Designing a minibinder against an N-acetyltransferase domain-containing protein

The site on this N-acetyltransferase domain-containing protein posed a problem of mixed chemistry. Exposed methionine, proline and aromatic side chains lay among acidic and basic ones, across a helix, strands and loops. A binder had to cover the nonpolar patches while accommodating the charges between them.

Target sequence: MRRSTVTIRSLVEEDWRDLRAIRLEMLADTPIAFGETFDTASRRAEPEWRMRARRGHEPNQASFVAIDDATMRWAGVMAGYIPPGAGPLLVGVYVTPDFRGQDAGVADALLAAVEEWARGFGPTLELDVHEDNPRAIRFYERQGFRDTGRRLTYDLEPGGLEWRMEKRL

Starting binder, 86 residues: GPTFKTEEEMLEYARNAAIKIILSLEDLAPYLIYLLKSGLAGGEERERLKAALRRARRYIREVDAIGQAIEARLEEVRRRRAAREQ

Backbone model:
């Protein structure tokens, strides 16, 4: 009898191949990011991916992966980032389609890791979620995040508004 | 400071430096975006932040082009070494 389990851990430099794979998958769903597209990311060589895999060890960042114990596939990633003069933000959220849904628990487990990291830096964790993503908004509400009422945009790229949500840790 | 025994070692160092510059600019860009999203900057300060973000995006493209040129030269140097070693 197989129990459904994932391992949550920080990324290490040797993860660079799997990081490349999941990052390209994420960019295929969201083809435009600041300075980063599927095409630009696909051209990066191993040394760059190794440096990117190491970034979560910097004092103001954290990077976590969920790995399916049965297959060793990367099921998802989440990261934390602390802007200068601010508290921690949840960023880089992606769960692969095969591992989405409440029964899998991958998003829950990844979020718990980011929250634990964030407790070391302040009393709250914040995030920005696009208004057109009600599934993510409902997930964050179930996890104890509240809508702050702030609506955010920055003018340089097209898109709707993002909701600033926060959770007391 | 670094000393290099071969052109290959120098090019590897330069390529790695280009990557570090790109990563630093990528770290700056989310901070500028965060500030713009916060609504704390207005008027001239908001326009200066937008200009800085455009410059960061341009610099990322330029340094990436430099890195690609270094990688192409590295491939050439490595091919010449392989040919001498048969």
């Amino acid at each position: 009898m197989r129990r459904s389990t994932v391992t949550i851990r920080s990324l290490v430099e040797e993860d660079w191949r799997d990081l490349r794979a999941i990052r390209l998958e994420m960019l295929a769903d969201t083809p435009i990011a600041f300075g980063e597209t599927f095409d630009t990311a696909s051209r990066r060589a191993e040394p760059e991916w190794r440096m990117r895999a190491r970034r979560g060890h910097e004092p103001n960042q954290a990077s976590f992966v969920a790995i399916d114990d049965a297959t060793m596939r990367w099921a998802g990633v989440m990261a934390g980032y602390i802007p200068p003069g601010a508290g921690p933000l949840l960023v880089g959220v992606y769960v692969t389609p095969d591992f989405r849904g409440q029964d899998a628990g991958v998003a829950d487990a990844l979020l718990a890791a980011v929250e634990e990291w964030a407790r070391g830096f302040g009393p709250t964790l914040e995030l920005d979620v696009h208004e057109d993503n009600p599934r993510a908004i409902r997930f964050y509400e179930r996890q104890g995040f509240r809508d702050t009422g702030r609506r955010l945009t920055y003018d340089l790229e097209p898109g709707g508004l993002e909701w600033r949500m926060e959770k007391r840790l | 400071g670094p000393t290099f025994k071969t052109e290959e070692e120098m090019l590897e160092y330069a390529r790695n430096a280009a990557i570090k510059i790109i990563l630093s600019l990528e770290d700056l860009a989310p901070y500028l975006i965060y500030l713009l999203k916060s609504g704390l900057a207005g008027g001239e300060e908001r326009e200066r932040l937008k200009a800085a973000l455009r410059r960061a995006r341009r610099y990322i493209r330029e340094v990436d082009a430099i890195g690609q040129a270094i990688e192409a030269r590295l491939e050439e140097v490595r091919r010449r070494r392989a040919a001498r070693e048969q």

Every structure and verdict here came from a prediction of the interface, and no affinity was measured. A script chose the edits, all in the binder, and each design was compared with the incumbent, the best design up to that point.

Design 1 made R57K in the binder's second helix, where arginine had rested against target F34 and formed a salt bridge with target E157. The calculation had no preference, and the incumbent stayed. Lysine kept the F34 contact without the salt bridge, suggesting that this charge pair mattered little here.

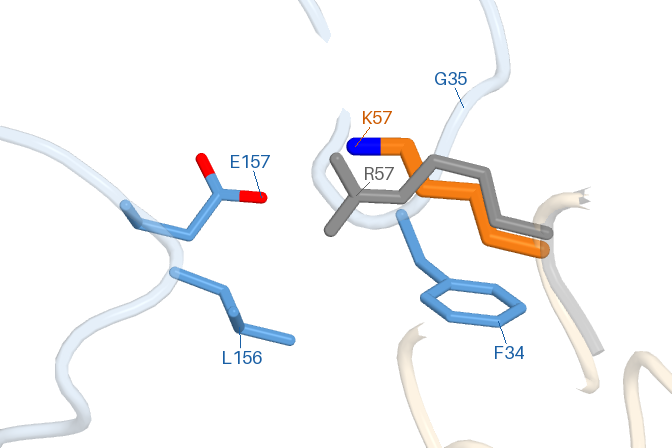
R57K is shown near target F34, L156 and E157, with the old side chain gray, the new one orange and target residues blue. Throughout, dashed lines are the polar contacts of just the one model drawn; the text follows the consensus of the predictions, so the two can differ.

Design 2 combined R15M+E26Q+R46V. In the first helix, binder R15 had lain against target P47, and E26 had paired with target R44 and R52; in the second, R46 had grazed target T153 and Y154. The calculation strongly disfavored the combination. It could not place the binder reliably, so no new contacts could be read. Removing the charge at position 26 was a plausible cause, but the edits could not be separated.

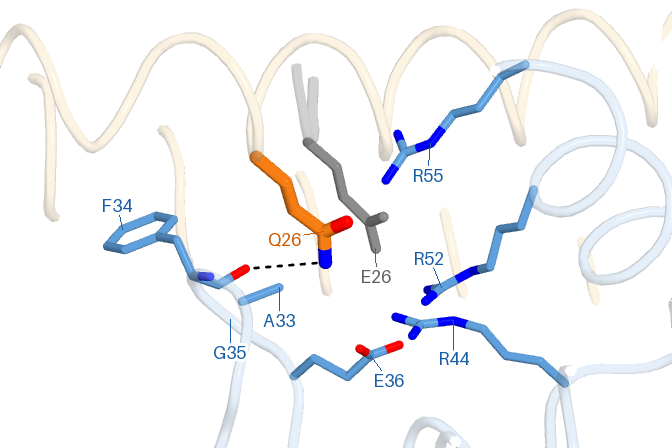
E26Q is shown with target F34, E36, R44, R52 and R55.

Design 3, E26A+D27Y, replaced adjacent first-helix acids. Binder E26 had bridged to target R44 and R52, and D27 to target R55, while sitting near the like charge of target E58. This design was strongly disfavored. No dependable binding geometry emerged, perhaps because the target's arginines had lost their partners, although the bulk of tyrosine could also have contributed.

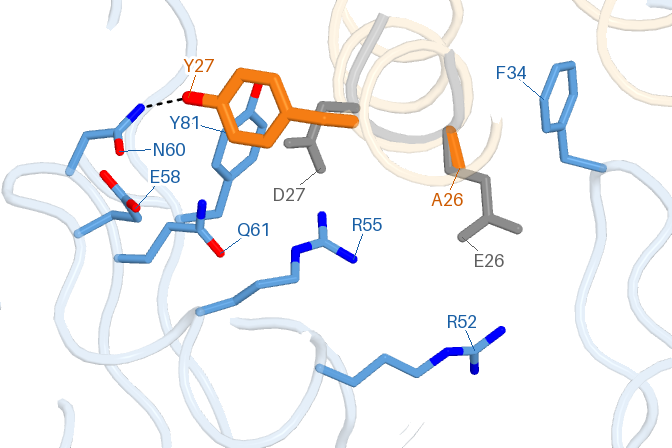
E26A+D27Y is shown with target F34, R52, R55, E58 and Y81.

Design 4 made R15L, changing the binder residue that leaned on target P47. The calculation rated it about level with the incumbent, and it was not kept. Leucine only brushed P47, while binder K37 lost its contact with target Y154 and binder S38 its backbone hydrogen bond to target R150. The contacts did not explain why these losses were tolerated.

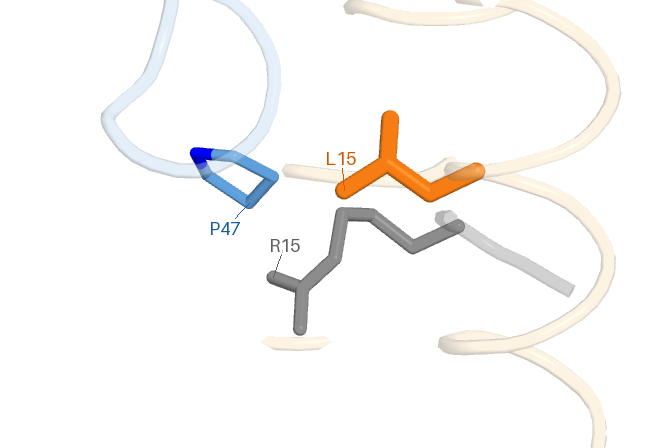
R15L is shown beside target P47.

Design 5 made I60V in the second helix, where isoleucine had just reached target F34. The calculation was indifferent, leaving the starting binder as incumbent. Valine made the same marginal contact, so the missing methyl group had probably contributed little.

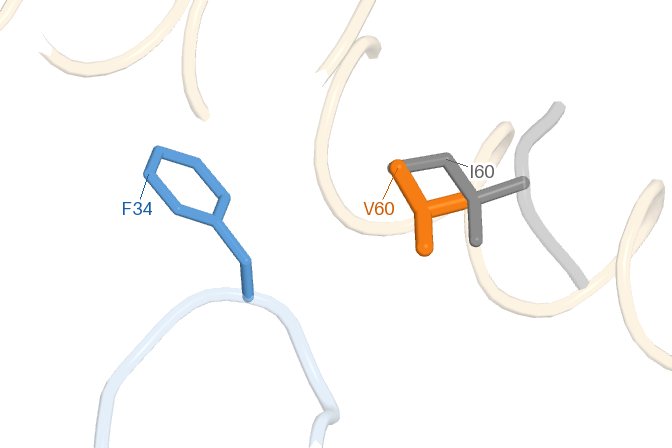
I60V is shown beside target F34.

Design 6 made E26H alone, replacing the partner of target R44 and R52. It was disfavored by the calculation, and the binder's placement became uncertain. Histidine is mostly neutral and a poor substitute for a carboxylate beside arginine. Together with the designs containing glutamine or alanine here, this pointed to a need for negative charge at binder position 26.

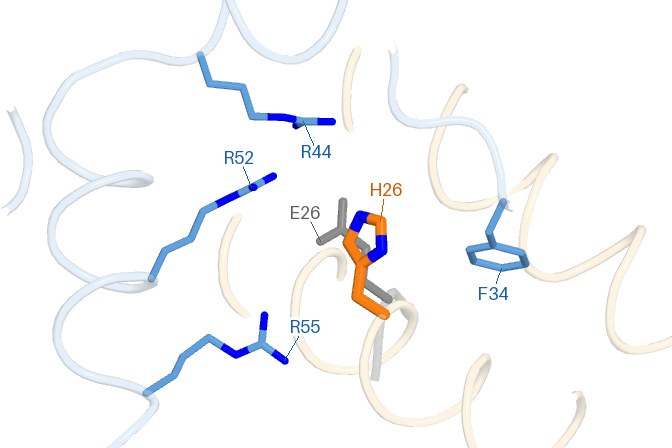
E26H is shown with target F34, R44, R52 and R55.

Design 7 combined I22R+R57K. Binder I22, in the first helix, had lightly touched target E48 and R52, while R57 had met target F34 and E157. The calculation favored the pair, which became the incumbent. Binder R22 formed a salt bridge with target E48, though close to the positive target residues R44 and R52, and K57 stayed against target F34. Binder D64 gained a bridge to target R44, while E26 came near the like charge of target E36. Since R57K alone had been neutral, the gain seemed to involve R22, but its mixed electrostatic surroundings could make any benefit depend on the rest of the sequence.

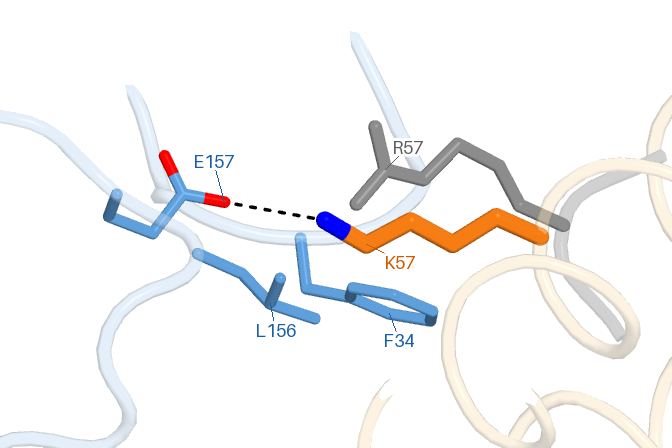
R57K is shown with target F34, L156 and E157.

Design 8 made R15Q+K20E in the first helix, where the old residues had contacted target P47 and M51, respectively. It was favored, and both edits were carried forward. Binder Q15 skimmed target A45 and P47, and E20 still lay against target M51. Binder R22 and L23 gained packing against target R44 and R55, respectively. A less positive binder surface may have suited this arginine-rich region, though neither edit could be credited alone.

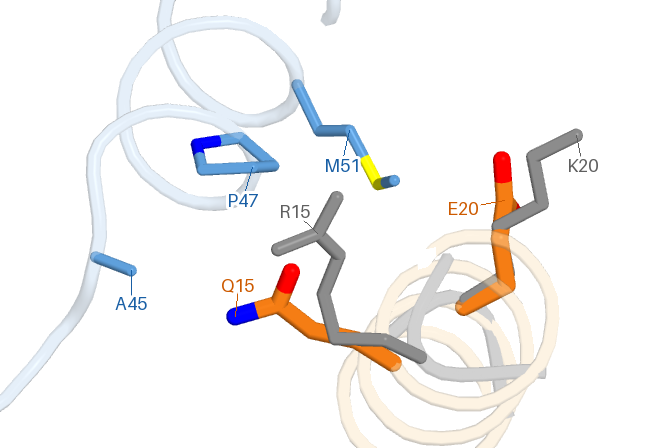
R15Q+K20E is shown with target A45, P47 and M51.

Design 9 combined R22I+E71Q. Binder R22 had paired with target E48 and rested on target R44, while second-helix E71 had grazed target A45. The calculation found little to choose between the designs, so the incumbent stood. Binder I22 made only light contact with target E48 and R52, and Q71 settled against target A45. Target R44 exchanged binder D64 for E26 as its partner, and binder Q68 gained a hydrogen bond to the backbone of target R43. Gains and losses may have balanced.

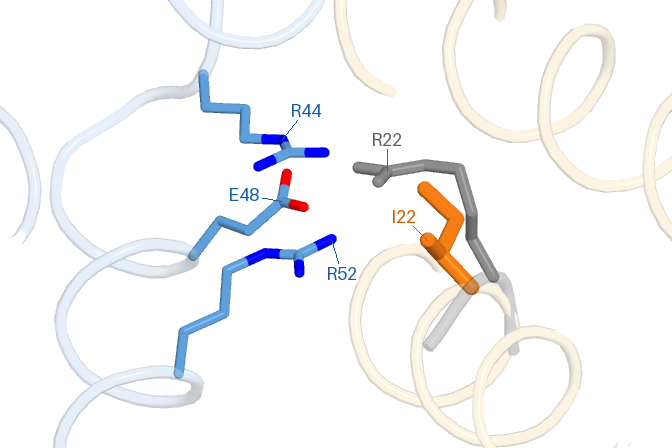
R22I is shown with target R44, E48 and R52.

Design 10 made D64Y in the second helix, replacing the acid paired with target R44. The calculation disfavored it. Tyrosine lay against target T40, while contacts between binder R22 and target R44, and binder Y34 and target L89, disappeared. Design 9 had lost the D64 salt bridge without a net penalty, so the ring's bulk or the removal of negative charge seemed a likelier cause than that bridge alone.

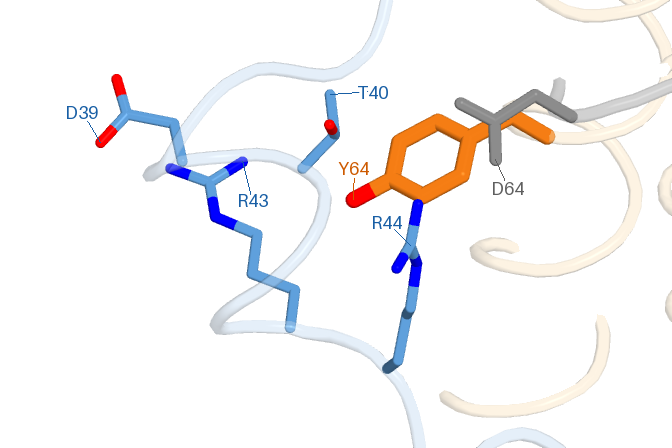
D64Y is shown with target D39, T40, R43 and R44.

Design 11 made E20L+L23F in the first helix. Both old residues had touched target M51, and L23 had also reached target R52 and R55. The pair was disfavored and dropped. Binder L20 still met M51, and F23 added target E48 to the earlier contacts, so the contacts offered no clear explanation. The ring may have fitted poorly, or the charge at position 20 may have been useful.

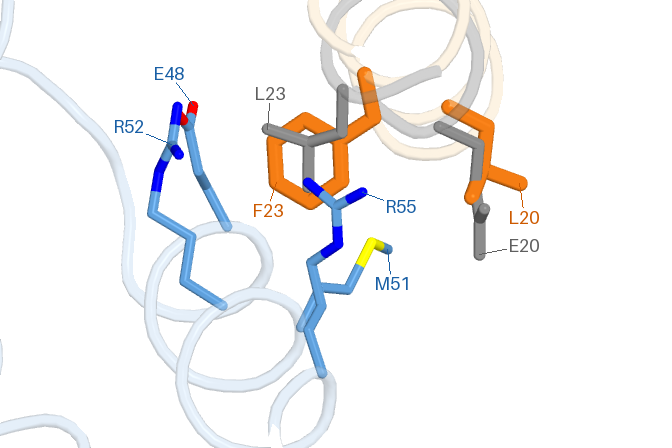
E20L+L23F is shown with target E48, M51, R52 and R55.

Design 12 made P30K, replacing a first-helix proline that had sat against target Y81. Favored by the calculation, it became the incumbent. Lysine lay against target F34, and binder I33 gained contact with the same ring. Proline cannot donate a helical backbone hydrogen bond, so the benefit may have come from a more regular helix, from lysine's long nonpolar stem covering F34, or from both.

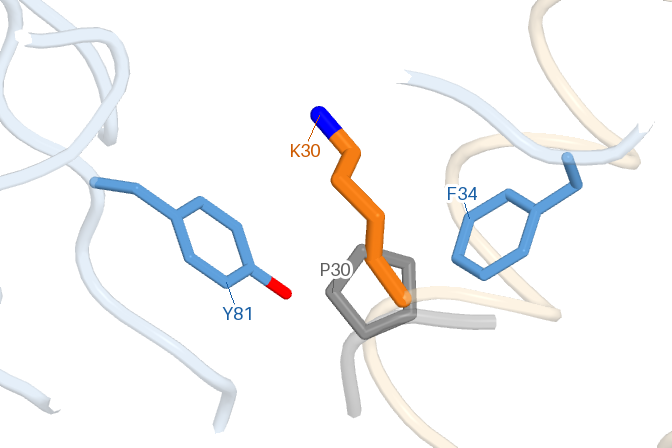
P30K is shown with target F34 and Y81.

Design 13 combined S38E+E71K. Binder S38, at the end of the first helix, had made a backbone hydrogen bond to target R150, and E71 had brushed target R43 and A45. The calculation returned a near tie, and neither edit was kept. Binder E38 retained the hydrogen bond and added salt bridges to target R150 and R164, while K71 rested on target A45. Binder D64 lost a bridge to target R43, possibly offsetting those additions.

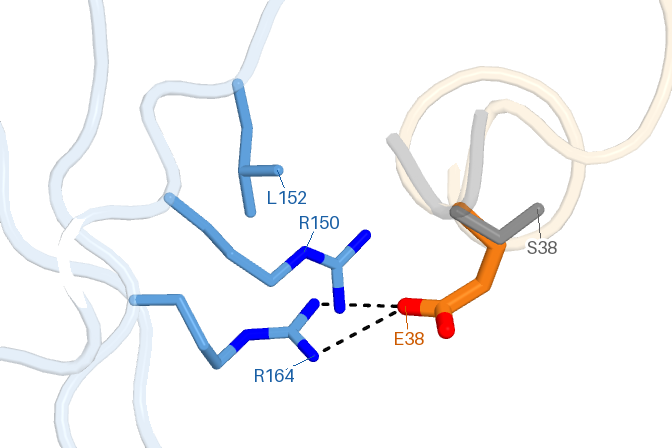
S38E is shown with target R150, L152 and R164.

Design 14 combined R22I+S38E+E71K. In the incumbent, binder R22 had paired with target E48 beside target R44 and R52, S38 had bonded to target R150, and E71 had skimmed target R43 and A45. The calculation favored this set, and all three edits were adopted. Binder I22 lightly touched target E48 and R52, and E38 bridged to target R150 and R164. Binder K71 and Q68 both hydrogen-bonded to the backbone of target R43. Only R22I distinguished this design from design 13, yet it had brought no gain alongside E71Q. Relieving the crowding of positive charges therefore seemed to help only in combination.

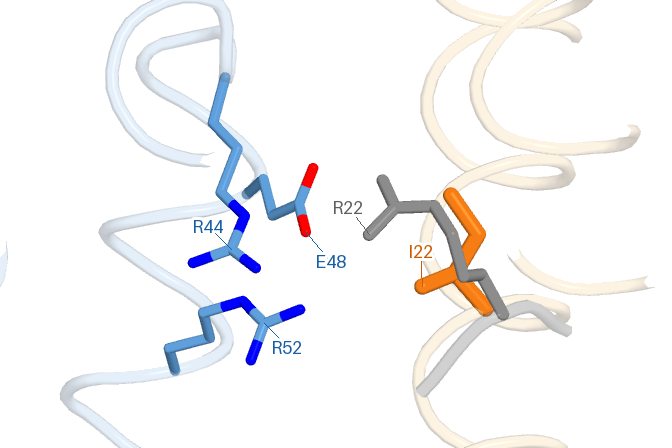
R22I is shown beside target R44, E48 and R52.

Design 15 made Y34H+R80A. First-helix Y34 had covered target P83, A86 and L89, whereas second-helix R80 had no persistent target contact. The design was neither favored nor disfavored, and the incumbent remained. Binder H34 retained only target P83, and A80 stayed out of steady contact, suggesting that tyrosine's wider reach was dispensable.

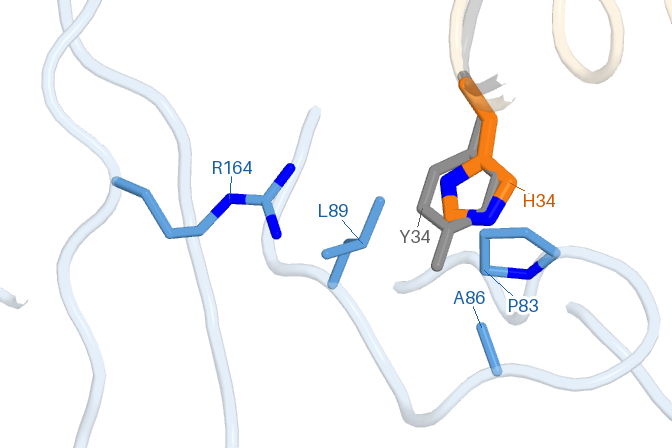
Y34H is shown with target P83, A86, L89 and R164.

Design 14 was the best overall, strongly favored over the start and with a confidently predicted interface. It carried R15Q+K20E+P30K+S38E+R57K+E71K, position 22 having returned to isoleucine.

Final binder: GPTFKTEEEMLEYAQNAAIEIILSLEDLAKYLIYLLKEGLAGGEERERLKAALRRAKRYIREVDAIGQAIKARLEEVRRRRAAREQ

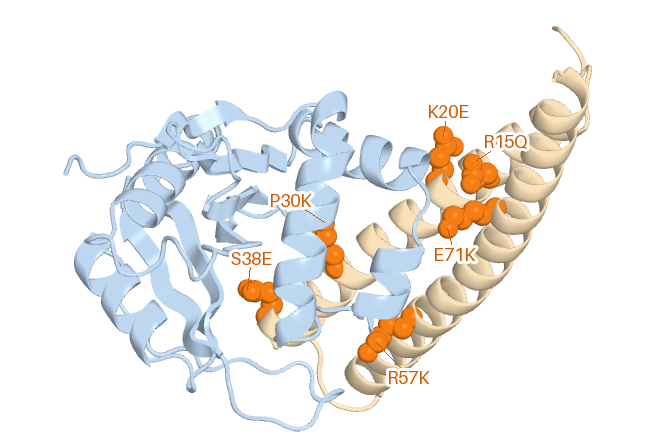
The final complex is shown with the target pale blue, the binder pale orange and side chains that differ from the start as orange spheres.

The predictions favored acids facing the target's arginines. The best evidence was for binder E26, paired with target R52. Binder D27, opposite target R55, and E38, opposite target R150 and R164, were edited only in combinations. Nonpolar contact came from binder I19 and L23 around target M51, and from A29, I33, L36 and L53 across target F34, Y154 and L156, while binder K37 paired with target D128 and E162. Most of these positions were never varied, so their roles rested on the modelled structure.

The predictions also favored lysine over proline at binder position 30, Q15 together with E20, and I22 together with E38 and K71. Binder positions 34, 57 and 60 tolerated the similar side chains tried. They argued against removing the acid at 26, placing tyrosine at 64, or pairing leucine at 20 with phenylalanine at 23, and added salt bridges did not reliably improve predicted binding.